# Fitting an antibody to an acidic face of a DUF1902 protein

How does an antibody grip a surface where nonpolar side chains lie among carboxylates that would rather stay in water? That was the problem posed by our target, a bacterial DUF1902 domain-containing protein. Its site combined helices bearing acidic, aromatic and aliphatic groups with a strand offering backbone hydrogen bonds.

The target sequence was: MGKKAEIRLDILIKKEEDYFLAHCLQFDIVTTADTLEEVRKDIINLCRAHIEFSHEHDNLDYLFSPAPKEVWAEYLAMSKKEDCDVENTSFNDSPRMNPFTAQEVYCYA

We began with this antibody Fv: VH: QVQLVESGGGVVQPGRSLRLSCASSGFTLKNFGIHWVRQPPGKGLEWVAFISFSLRKKYYSDSVKGRFTISRDNSKNTVYLQMNSLRAEDTALYYCARAVELSPRRLLIDYWGQGTLVTVSS VL: EIVLTQSPSSLSASVQDRVTITCRASQVISKQLAWFQQKPGKAPKLLIYAASNLLSGVPSRFRGSGSGTDFTLTISSLQPEDFATYYCQQGYNYRLTFGGGTKVDIK

Predicted structure:
């Protein structure tokens, strides 16, 4: 295995009554924000922090801690709906971090 | 290589103010939360304040709420603790510590600075 | 506020003894408990997080266990460098709390 292999992330975004929630499925990282723009930025930054933490402590067990199966099922169901937005972005921030891609799924209303 | 360095401690009279700094290096500060934790001489650890990576979540222990303000300047890789209306019971070694925010229910502290001493006495 | 009750508050032990320190939370905190070691004049050092995850570089004689409200740190064969104060810390919410500490002294 080369160092810093590419990581693929799946992110579920939901609008709750008063806030947006983002959940990274591979890392089981959750955050909330008042706007879609904020929560999209926030979840990526938290994923960066988790990757950075995992390298600093040199333990692959820290890197992957997948979300519960119910969240994966919800993600897959929403990713197939025609009125849901599916966005893919790639990140290669520095040699200290794995490059990663993020597929974000958000259903309006 | 992760490093946190506190500064700004000193001896002050009750009612005065101090500003502590937590200078960071070797990591991307904007992606991490920072706690301030204090330890009175010869006593245990006491949580003081927290600022999230996003700047939108700040929390204070009841003993300092209304008197202390935490802030961060990501362009300077620094977190600050403004301490107003200092009391004798605020005398302690003040640490900053890095947090990883996995979820609102899963928070980690991994790295600490060496601390800066604040002595409040007349 | 989540209160952590550590016991004992102090203990004396000999090199190669088995040492057990307990930490009880006032509410269920899942596995969100960490153990720190602090030597005089030094900052706390993370040993174990998420109840049982040993940090890289920490000797394998340290073990953490527990979930819910009851947690244990065990040192299977105490070494001279292990004489220190140990703290548990919950990470279940942003308002962190620490146990009162356990001082481990040489007998």
């Amino acid at each position: 295995m080369g160092k810093k292999a590419e990581i693929r992330l799946d992110i579920l975004i939901k609008k709750e009554e008063d806030y947006f929630l983002a959940h990274c499925l591979q890392f089981d990282i959750v955050t909330t924000a008042d706007t879609l723009e904020e929560v999209r930025k926030d979840i990526i930054n938290l994923c960066r922090a988790h990757i950075e933490f995992s390298h600093e402590h040199d333990n692959l067990d820290y890197l992957f801690s997948p979300a519960p199966k119910e969240v994966w099922a919800e993600y897959l169901a929403m990713s197939k709906k025609e009125d849901c937005d599916v966005e893919n972005t790639s990140f290669n921030d520095s040699p200290r971090m794995n490059p990663f891609t993020a597929q974000e799924v958000y259903c309006y209303a | 290589q992760v490093q946190l360095v506190e500064s700004g401690g000193g001896v002050v009279q009750p009612g005065r103010s101090l500003r502590l700094s937590c200078a960071s290096s070797g990591f991307t500060l904007k992606n991490f939360g920072i706690h301030w934790v204090r330890q009175p001489p010869g006593k245990g650890l006491e949580w003081v304040a927290f600022i999230s990576f996003s700047l939108r979540k700040k929390y204070y222990s009841d003993s300092v709420k209304g008197r202390f303000t935490i802030s961060r300047d990501n362009s300077k890789n620094t977190v600050y603790l403004q301490m107003n209306s200092l009391r004798a019971e605020d005398t302690a070694l003040y640490y900053c510590a890095r947090a990883v925010e996995l979820s609102p229910r899963r928070l980690l502290i991994d790295y600490w600075g060496q601390g800066t001493l604040v002595t409040v006495s007349s | 506020e989540i209160v952590l009750t550590q016991s004992p508050s102090s203990l004396s032990a000999s090199v190669q003894d088995r040492v057990t320190i307990t930490c009880r939370a006032s509410q269920v905190i899942s596995k969100q408990l960490a153990w720190f070691q602090q030597k005089p004049g030094k900052a706390p050092k993370l040993l174990i997080y998420a109840a049982s995850n040993l940090l890289s570089g920490v000797p394998s004689r340290f073990r953490g266990s527990g979930s819910g409200t009851d947690f244990t740190l065990t040192i299977s064969s105490l070494q001279p460098e292990d004489f220190a104060t140990y703290y548990c810390q919950q990470g279940y919410n942003y308002r962190l709390t620490f146990g009162g500490g356990t001082k481990v002294d040489i007998k």

The structures were computed, and every change in binding reflected a model's assessment of the predicted interface, with nothing measured. I use HC and LC for the antibody's heavy and light chains, numbered sequentially along each chain. Each mutant was built on the running best, initially the starting design.

## 1. HC Ser54Arg

Our calculations indicated that HC Ser54Arg strongly disfavored complex formation. The serine, in CDR-H2, had only grazed target Asp42. An arginine near that carboxylate might seem attractive, but the mutant could not be placed reliably on the target. Perhaps the long side chain had too little room. We kept the starting design.

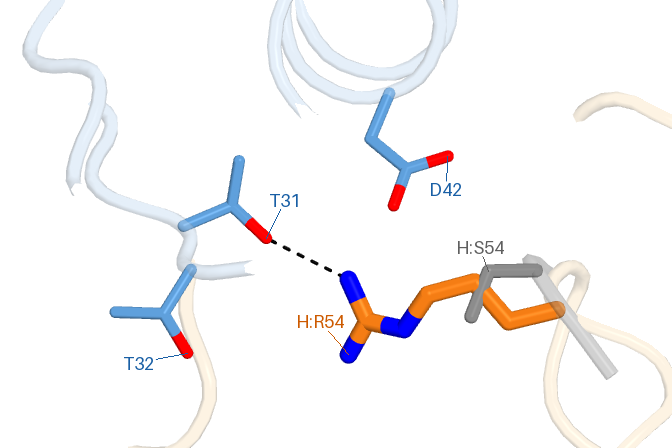
HC Ser54Arg is shown with the old side chain in gray, the new one in orange, and target Thr31, Thr32 and Asp42 in blue. Throughout, dashed lines are the polar contacts of just the one model drawn; the discussion ignores those that don't recur across predictions.

## 2. HC Arg98Leu and HC Asp110Thr

HC Arg98Leu with HC Asp110Thr yielded a binder predicted to grip far less firmly than the running best. In CDR-H3, the arginine had formed a salt bridge with target Glu56. The aspartate, although close to that same negative charge, had rested against target Phe53 and His57 and hydrogen-bonded to the histidine. No dependable binding geometry emerged, and either substitution could have been responsible.

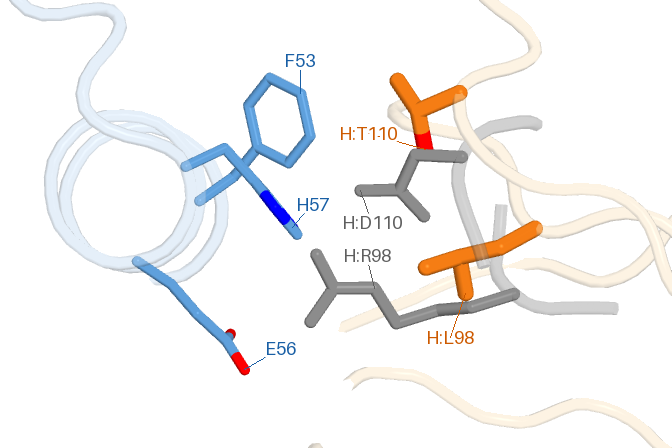
HC Arg98Leu and HC Asp110Thr appear with target Phe53, Glu56 and His57.

## 3. LC Leu55Gln

Under LC Leu55Gln, the modelled interface became weaker. This CDR-L2 leucine had lain against target His57. Glutamine kept that contact and added a hydrogen bond, while elsewhere new packing appeared around target Tyr62 and HC Arg56 stopped leaning on target Glu38. The hydrogen bond may not have repaid the cost of taking an amide out of water.

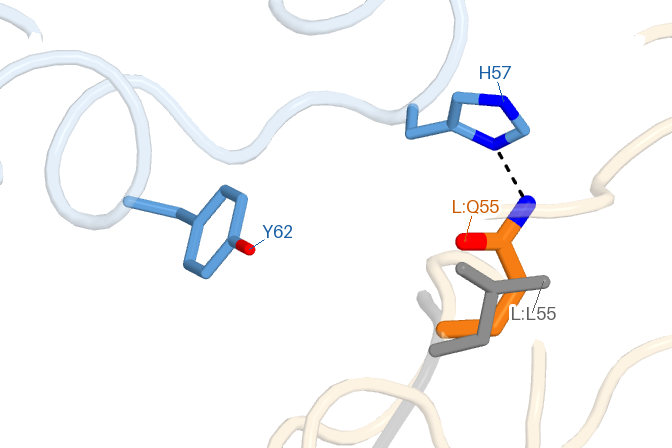
LC Leu55Gln is shown with target His57 and Tyr62.

## 4. LC Leu55His

Judged against the running best, LC Leu55His conferred greatly diminished predicted binding. Where leucine had met target His57, there was now no trustworthy arrangement to inspect. Taken with the glutamine result, this suggested that the position preferred an aliphatic surface to a polar group, whether amide or ring.

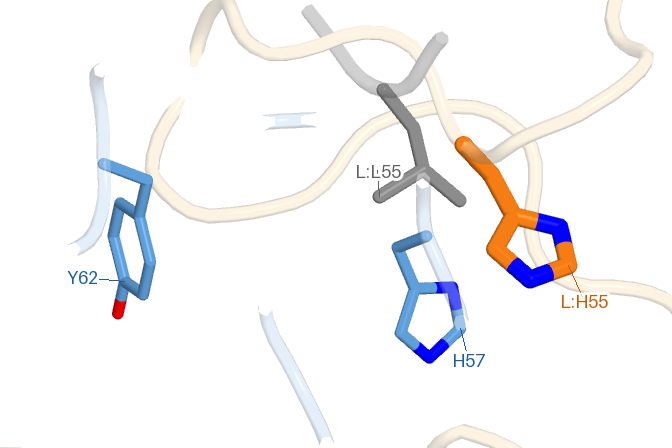
LC Leu55His is shown with target His57 and Tyr62.

## 5. HC Pro104Met and HC Asp110Pro

With HC Pro104Met and HC Asp110Pro in place, computed binding fell sharply. The original proline had only brushed target Val30, whereas the aspartate had engaged target Phe53 and His57. The mutant's placement was uncertain. Removing one proline and adding another could have reshaped CDR-H3, and the carboxylate that bonded to the histidine was gone, but these effects could not be separated.

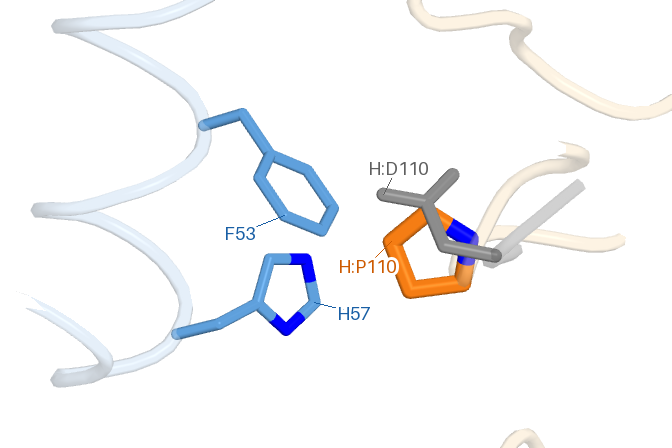
HC Asp110Pro appears with target Phe53 and His57.

## 6. HC Leu108Ile

In the HC Leu108Ile mutant, predicted recognition of the target was improved over the running best. Both isomers sat against target Phe53 from CDR-H3, and elsewhere HC Arg56 lost its packing with target Glu38, so the contacts did not explain the gain. Branching nearer the backbone may have presented a better-fitting surface to the ring. This mutant became the running best.

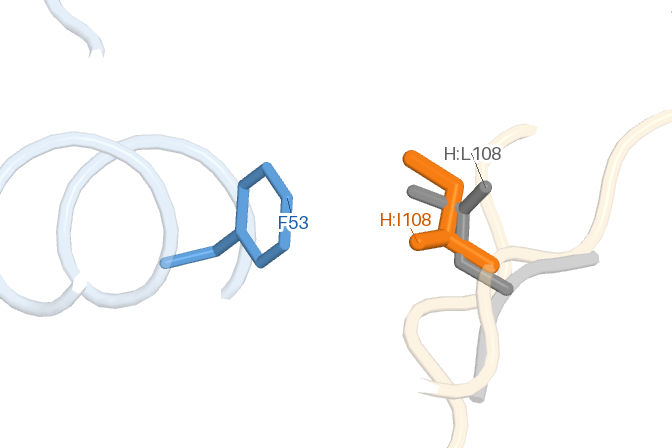
HC Leu108Ile is shown with target Phe53.

## 7. HC Gly26Arg and LC Ser56His

Our calculations indicated that HC Gly26Arg together with LC Ser56His disfavored complex formation. In CDR-H1, glycine had skimmed target Glu52 and Glu56, and arginine merely skimmed the latter, without a salt bridge. In CDR-L2, histidine retained serine's contact with target Asp58 and added a hydrogen bond. These contacts left the decline unexplained, although losing glycine's backbone freedom was one possibility.

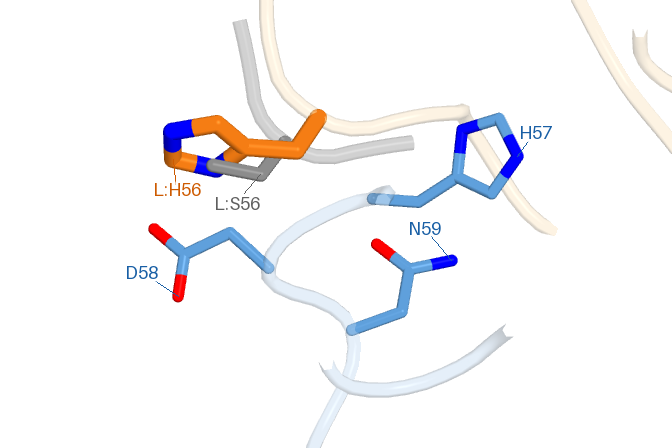
LC Ser56His appears with target His57, Asp58 and Asn59.

## 8. HC Asn31Ser and HC Ser103Asp

HC Asn31Ser with HC Ser103Asp yielded a binder expected to hold the target much less firmly. The new CDR-H1 serine preserved asparagine's packing against target Asn45 and Ala49 and added hydrogen bonding to the former's side chain and backbone. In CDR-H3, a serine resting on target Val30 became an aspartate in marginal contact with target Val30 and Asp28. Repulsion between carboxylates was a plausible cause, though neither substitution was tested alone.

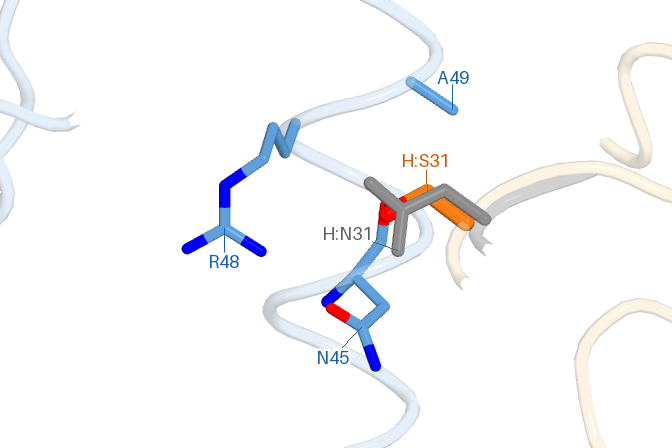
HC Asn31Ser is shown with target Asn45, Arg48 and Ala49.

## 9. LC Leu55Gln

Under LC Leu55Gln, now alongside HC Ile108, the predicted interface became far weaker. Glutamine again kept leucine's contact with target His57 and added a hydrogen bond. Packing again developed around target Tyr62, while LC Ser56 lost its hold on target Asp58. Leucine had thus been preferred in both backgrounds, strengthening the case for a nonpolar side chain here.

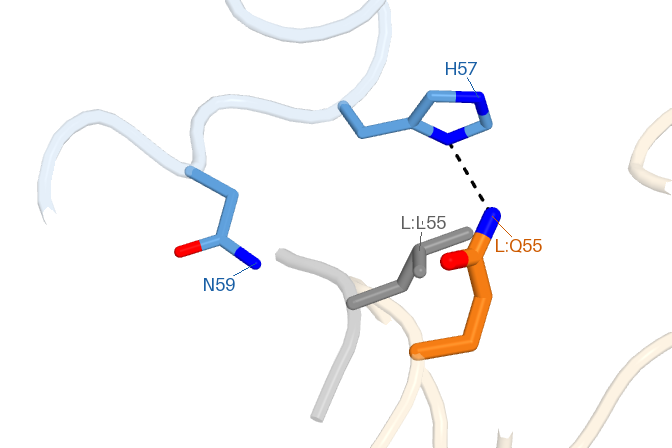
LC Leu55Gln appears with target His57 and Asn59.

## 10. HC Asn31Leu and HC Ser52Arg

Judged against the running best, HC Asn31Leu with HC Ser52Arg conferred improved predicted binding. Leucine kept the contacts with target Asn45 and Ala49 and also reached target Arg48, whose methylene groups can offer a nonpolar surface. In CDR-H2, arginine lightly touched target Thr31, where serine had lacked a stable partner. Broader packing or added positive charge near an acidic surface could have helped. Both substitutions were carried forward.

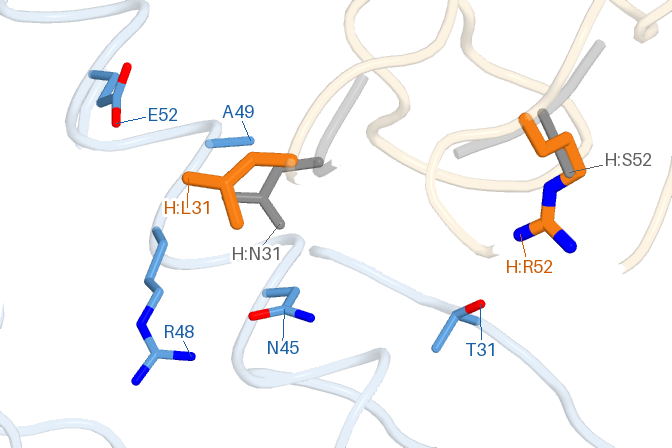
HC Asn31Leu and HC Ser52Arg are shown with target Thr31, Asn45, Arg48, Ala49 and Glu52.

## 11. HC Val100Ile

With HC Val100Ile in place, computed binding stayed about level. Isoleucine lay against target Phe53 as this CDR-H3 valine had, but HC Ile108 lost its own contact with that ring. The extra carbon seemed to redistribute the packing without improving it, and valine stayed in the running best.

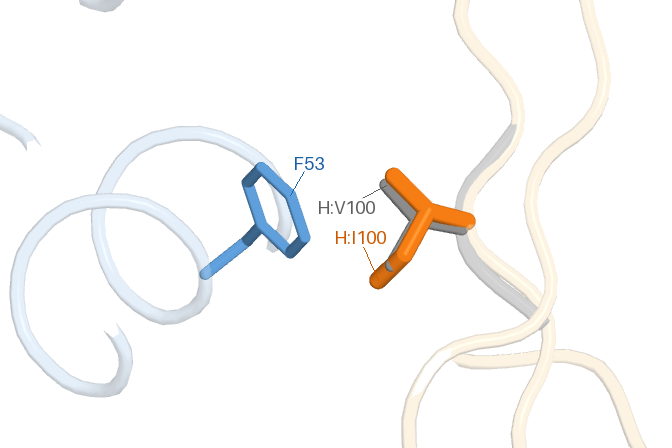
HC Val100Ile appears with target Phe53.

## 12. HC Phe32Ile and HC Arg98Tyr

In the mutant carrying HC Phe32Ile and HC Arg98Tyr, modelled recognition was far poorer than in the running best. The CDR-H1 phenylalanine had covered target Ala49 and Glu52, and the arginine had paired with target Glu56. No reliable complex emerged. Both mutants lacking HC Arg98 had now fared badly, which pointed to its salt bridge, although each carried another substitution.

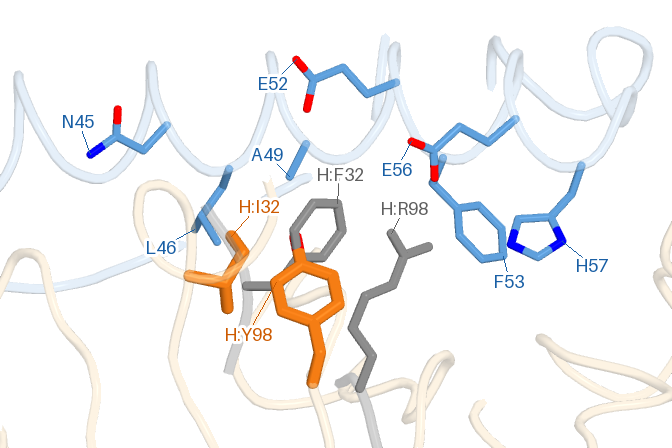
HC Phe32Ile and HC Arg98Tyr are shown with target residues including Ala49, Glu52, Phe53 and Glu56.

## 13. HC Ser54Thr

Our calculations indicated that HC Ser54Thr was essentially neutral toward complex formation. Threonine, like serine, made only glancing contact with target Asp42. This position apparently tolerated an extra methyl group, though it had not accepted a long, charged arginine. Serine was retained.

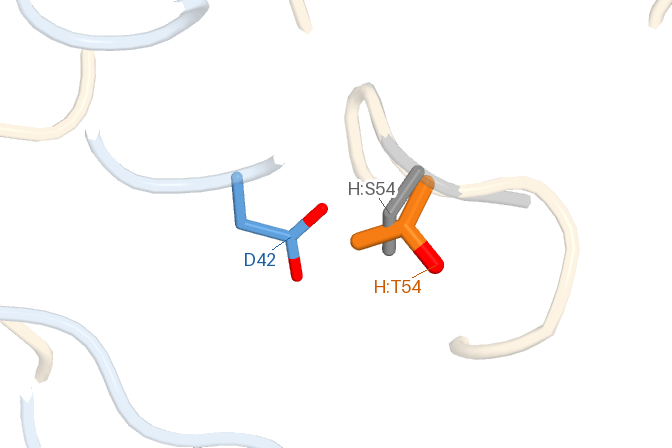
HC Ser54Thr appears with target Asp42.

## 14. HC Arg106Lys

HC Arg106Lys yielded a binder predicted to grip less firmly than the running best. This CDR-H3 arginine had made a salt bridge with target Asp28 and a hydrogen bond to its backbone. Lysine kept only the salt bridge. Charge alone therefore seemed insufficient, probably because the broad guanidinium group could span carboxylate and backbone more readily than a single ammonium group.

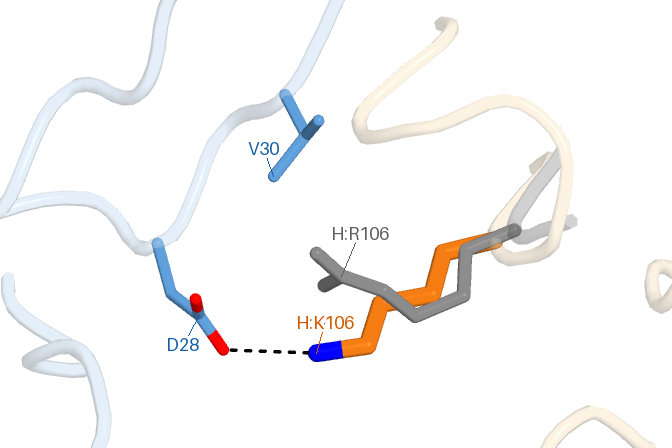
HC Arg106Lys is shown with target Asp28 and Val30.

## 15. HC Val100Leu

Under HC Val100Leu, the computed interface became stronger. Leucine maintained valine's contact with target Phe53 and extended to target Ala49, although LC Asn53 lost its packing with target Tyr62. Isoleucine, equal in size, had brought no gain, so shape was the likely explanation: branching farther from the backbone could cover more of the helix. This mutant became the running best.

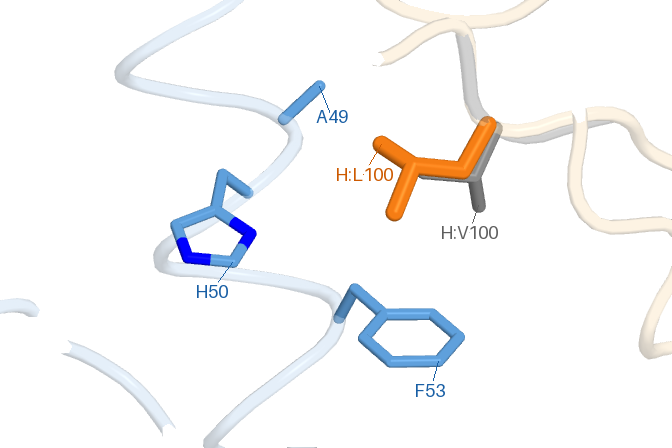
HC Val100Leu appears with target Ala49, His50 and Phe53.

## 16. HC Leu31Asn and HC Ile109Thr

Judged against the running best, HC Leu31Asn with HC Ile109Thr conferred no appreciable change in predicted binding. Restoring asparagine gave up target Arg48 but kept target Asn45 and Ala49. Neither residue at HC position 109, in CDR-H3, engaged the target consistently. This hinted that HC Leu31 was dispensable and that HC Arg52 had mattered in the earlier gain, but the threonine could have masked a loss. Neither substitution was kept.

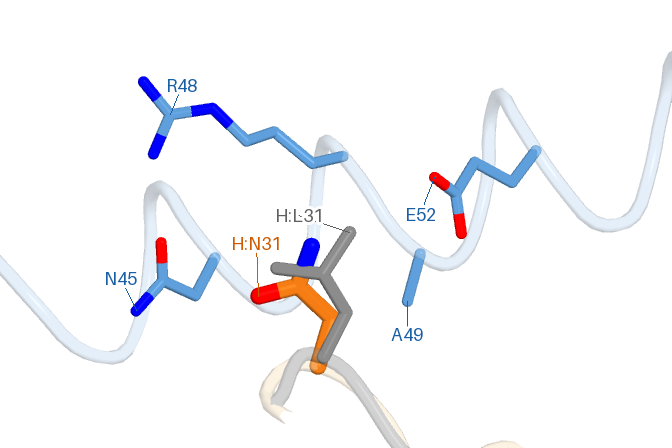
HC Leu31Asn is shown with target Asn45, Arg48, Ala49 and Glu52.

## 17. HC Arg56Leu

With HC Arg56Leu in place, predicted binding stayed roughly level. This CDR-H2 arginine, originally paired with target Glu38 and Asp42, had by now come to hydrogen-bond with the backbone of target Thr32. Leucine found no lasting partner, while HC Ser54 gained a hydrogen bond to target Asp42. Either that compensated or the arginine had contributed little. The running best was unchanged.

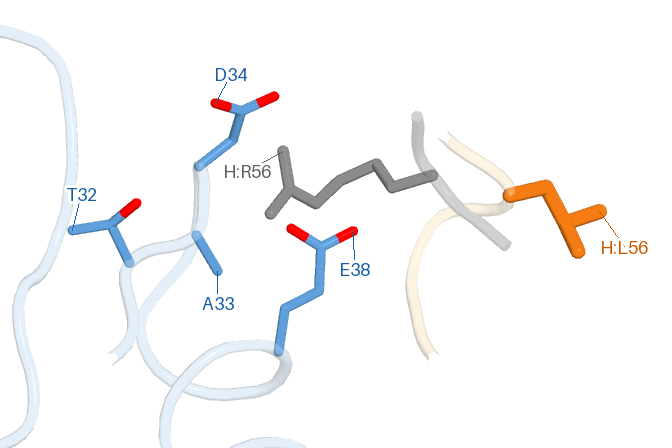
HC Arg56Leu appears with target Thr32, Ala33, Asp34 and Glu38.

## 18. HC Leu102Ile and HC Ser103Tyr

In the mutant carrying HC Leu102Ile and HC Ser103Tyr, computed recognition was much poorer than in the running best. Leucine had nestled against target Ile29 and His50, its backbone hydrogen-bonded to that of target Val30. Isoleucine retained only the contact with target Ile29.

Tyrosine lay across target Asp28 and Val30, where serine had by then only brushed the valine. HC Pro104 also settled against that valine, but HC Arg106 lost its salt bridge and hydrogen bond to target Asp28. Together, the substitutions seemed to trade the polar anchors of CDR-H3 for less useful packing.

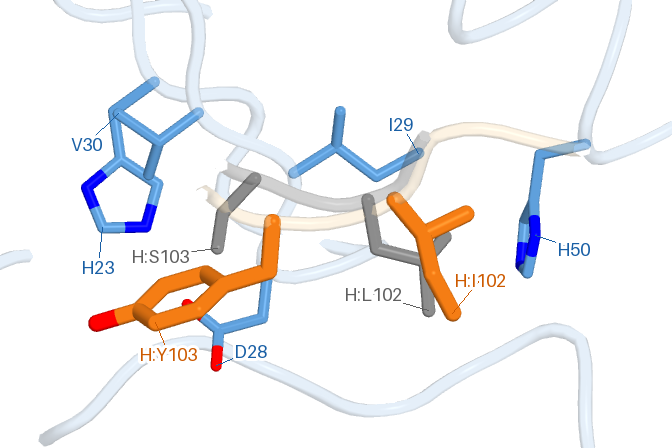
HC Leu102Ile and HC Ser103Tyr are shown with target His23, Asp28, Ile29, Val30 and His50.

## What the target asked of a binder

The best design overall was mutant 15, carrying HC Asn31Leu, HC Ser52Arg, HC Val100Leu and HC Leu108Ile. It was predicted to bind far better than the start, through a confidently modelled interface.

Its sequence was: VH: QVQLVESGGGVVQPGRSLRLSCASSGFTLKLFGIHWVRQPPGKGLEWVAFIRFSLRKKYYSDSVKGRFTISRDNSKNTVYLQMNSLRAEDTALYYCARALELSPRRLIIDYWGQGTLVTVSS VL: EIVLTQSPSSLSASVQDRVTITCRASQVISKQLAWFQQKPGKAPKLLIYAASNLLSGVPSRFRGSGSGTDFTLTISSLQPEDFATYYCQQGYNYRLTFGGGTKVDIK

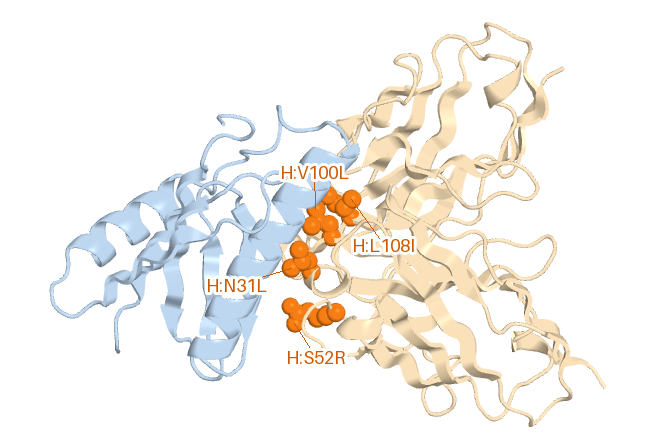
The whole final complex is shown with the target in pale blue, the binder in pale orange, and side chains that differ from the start as orange spheres.

The predictions favored carefully shaped aliphatic side chains along the target helix: HC Leu100 across target Ala49 and Phe53, HC Ile108 against the same ring, and LC Leu55 against target His57. HC Phe32, HC Phe53, HC Tyr111 and LC Tyr49 supplied the surrounding aromatic packing. HC Leu31 and HC Arg52 were favored as a pair.

At the strand, the predictions favored HC Arg106 engaging both the charge and the backbone of target Asp28, with HC Leu102 bonded through its backbone to target Val30. On the helix, the preferred designs retained polar links from HC Thr28 to target Glu52, HC Arg98 to target Glu56, and HC Asp110 to target His57, although none of these helix links was tested alone.

The calculations argued against polar replacements for LC Leu55, arginine at HC position 54, lysine at HC position 106, and paired changes that disturbed HC Arg98, HC Asp110 or the loop around HC Leu102 and HC Ser103. Extra hydrogen bonds were no guarantee of improvement. The predictions favored keeping the CDR-H3 anchors and refining the nonpolar fit around them.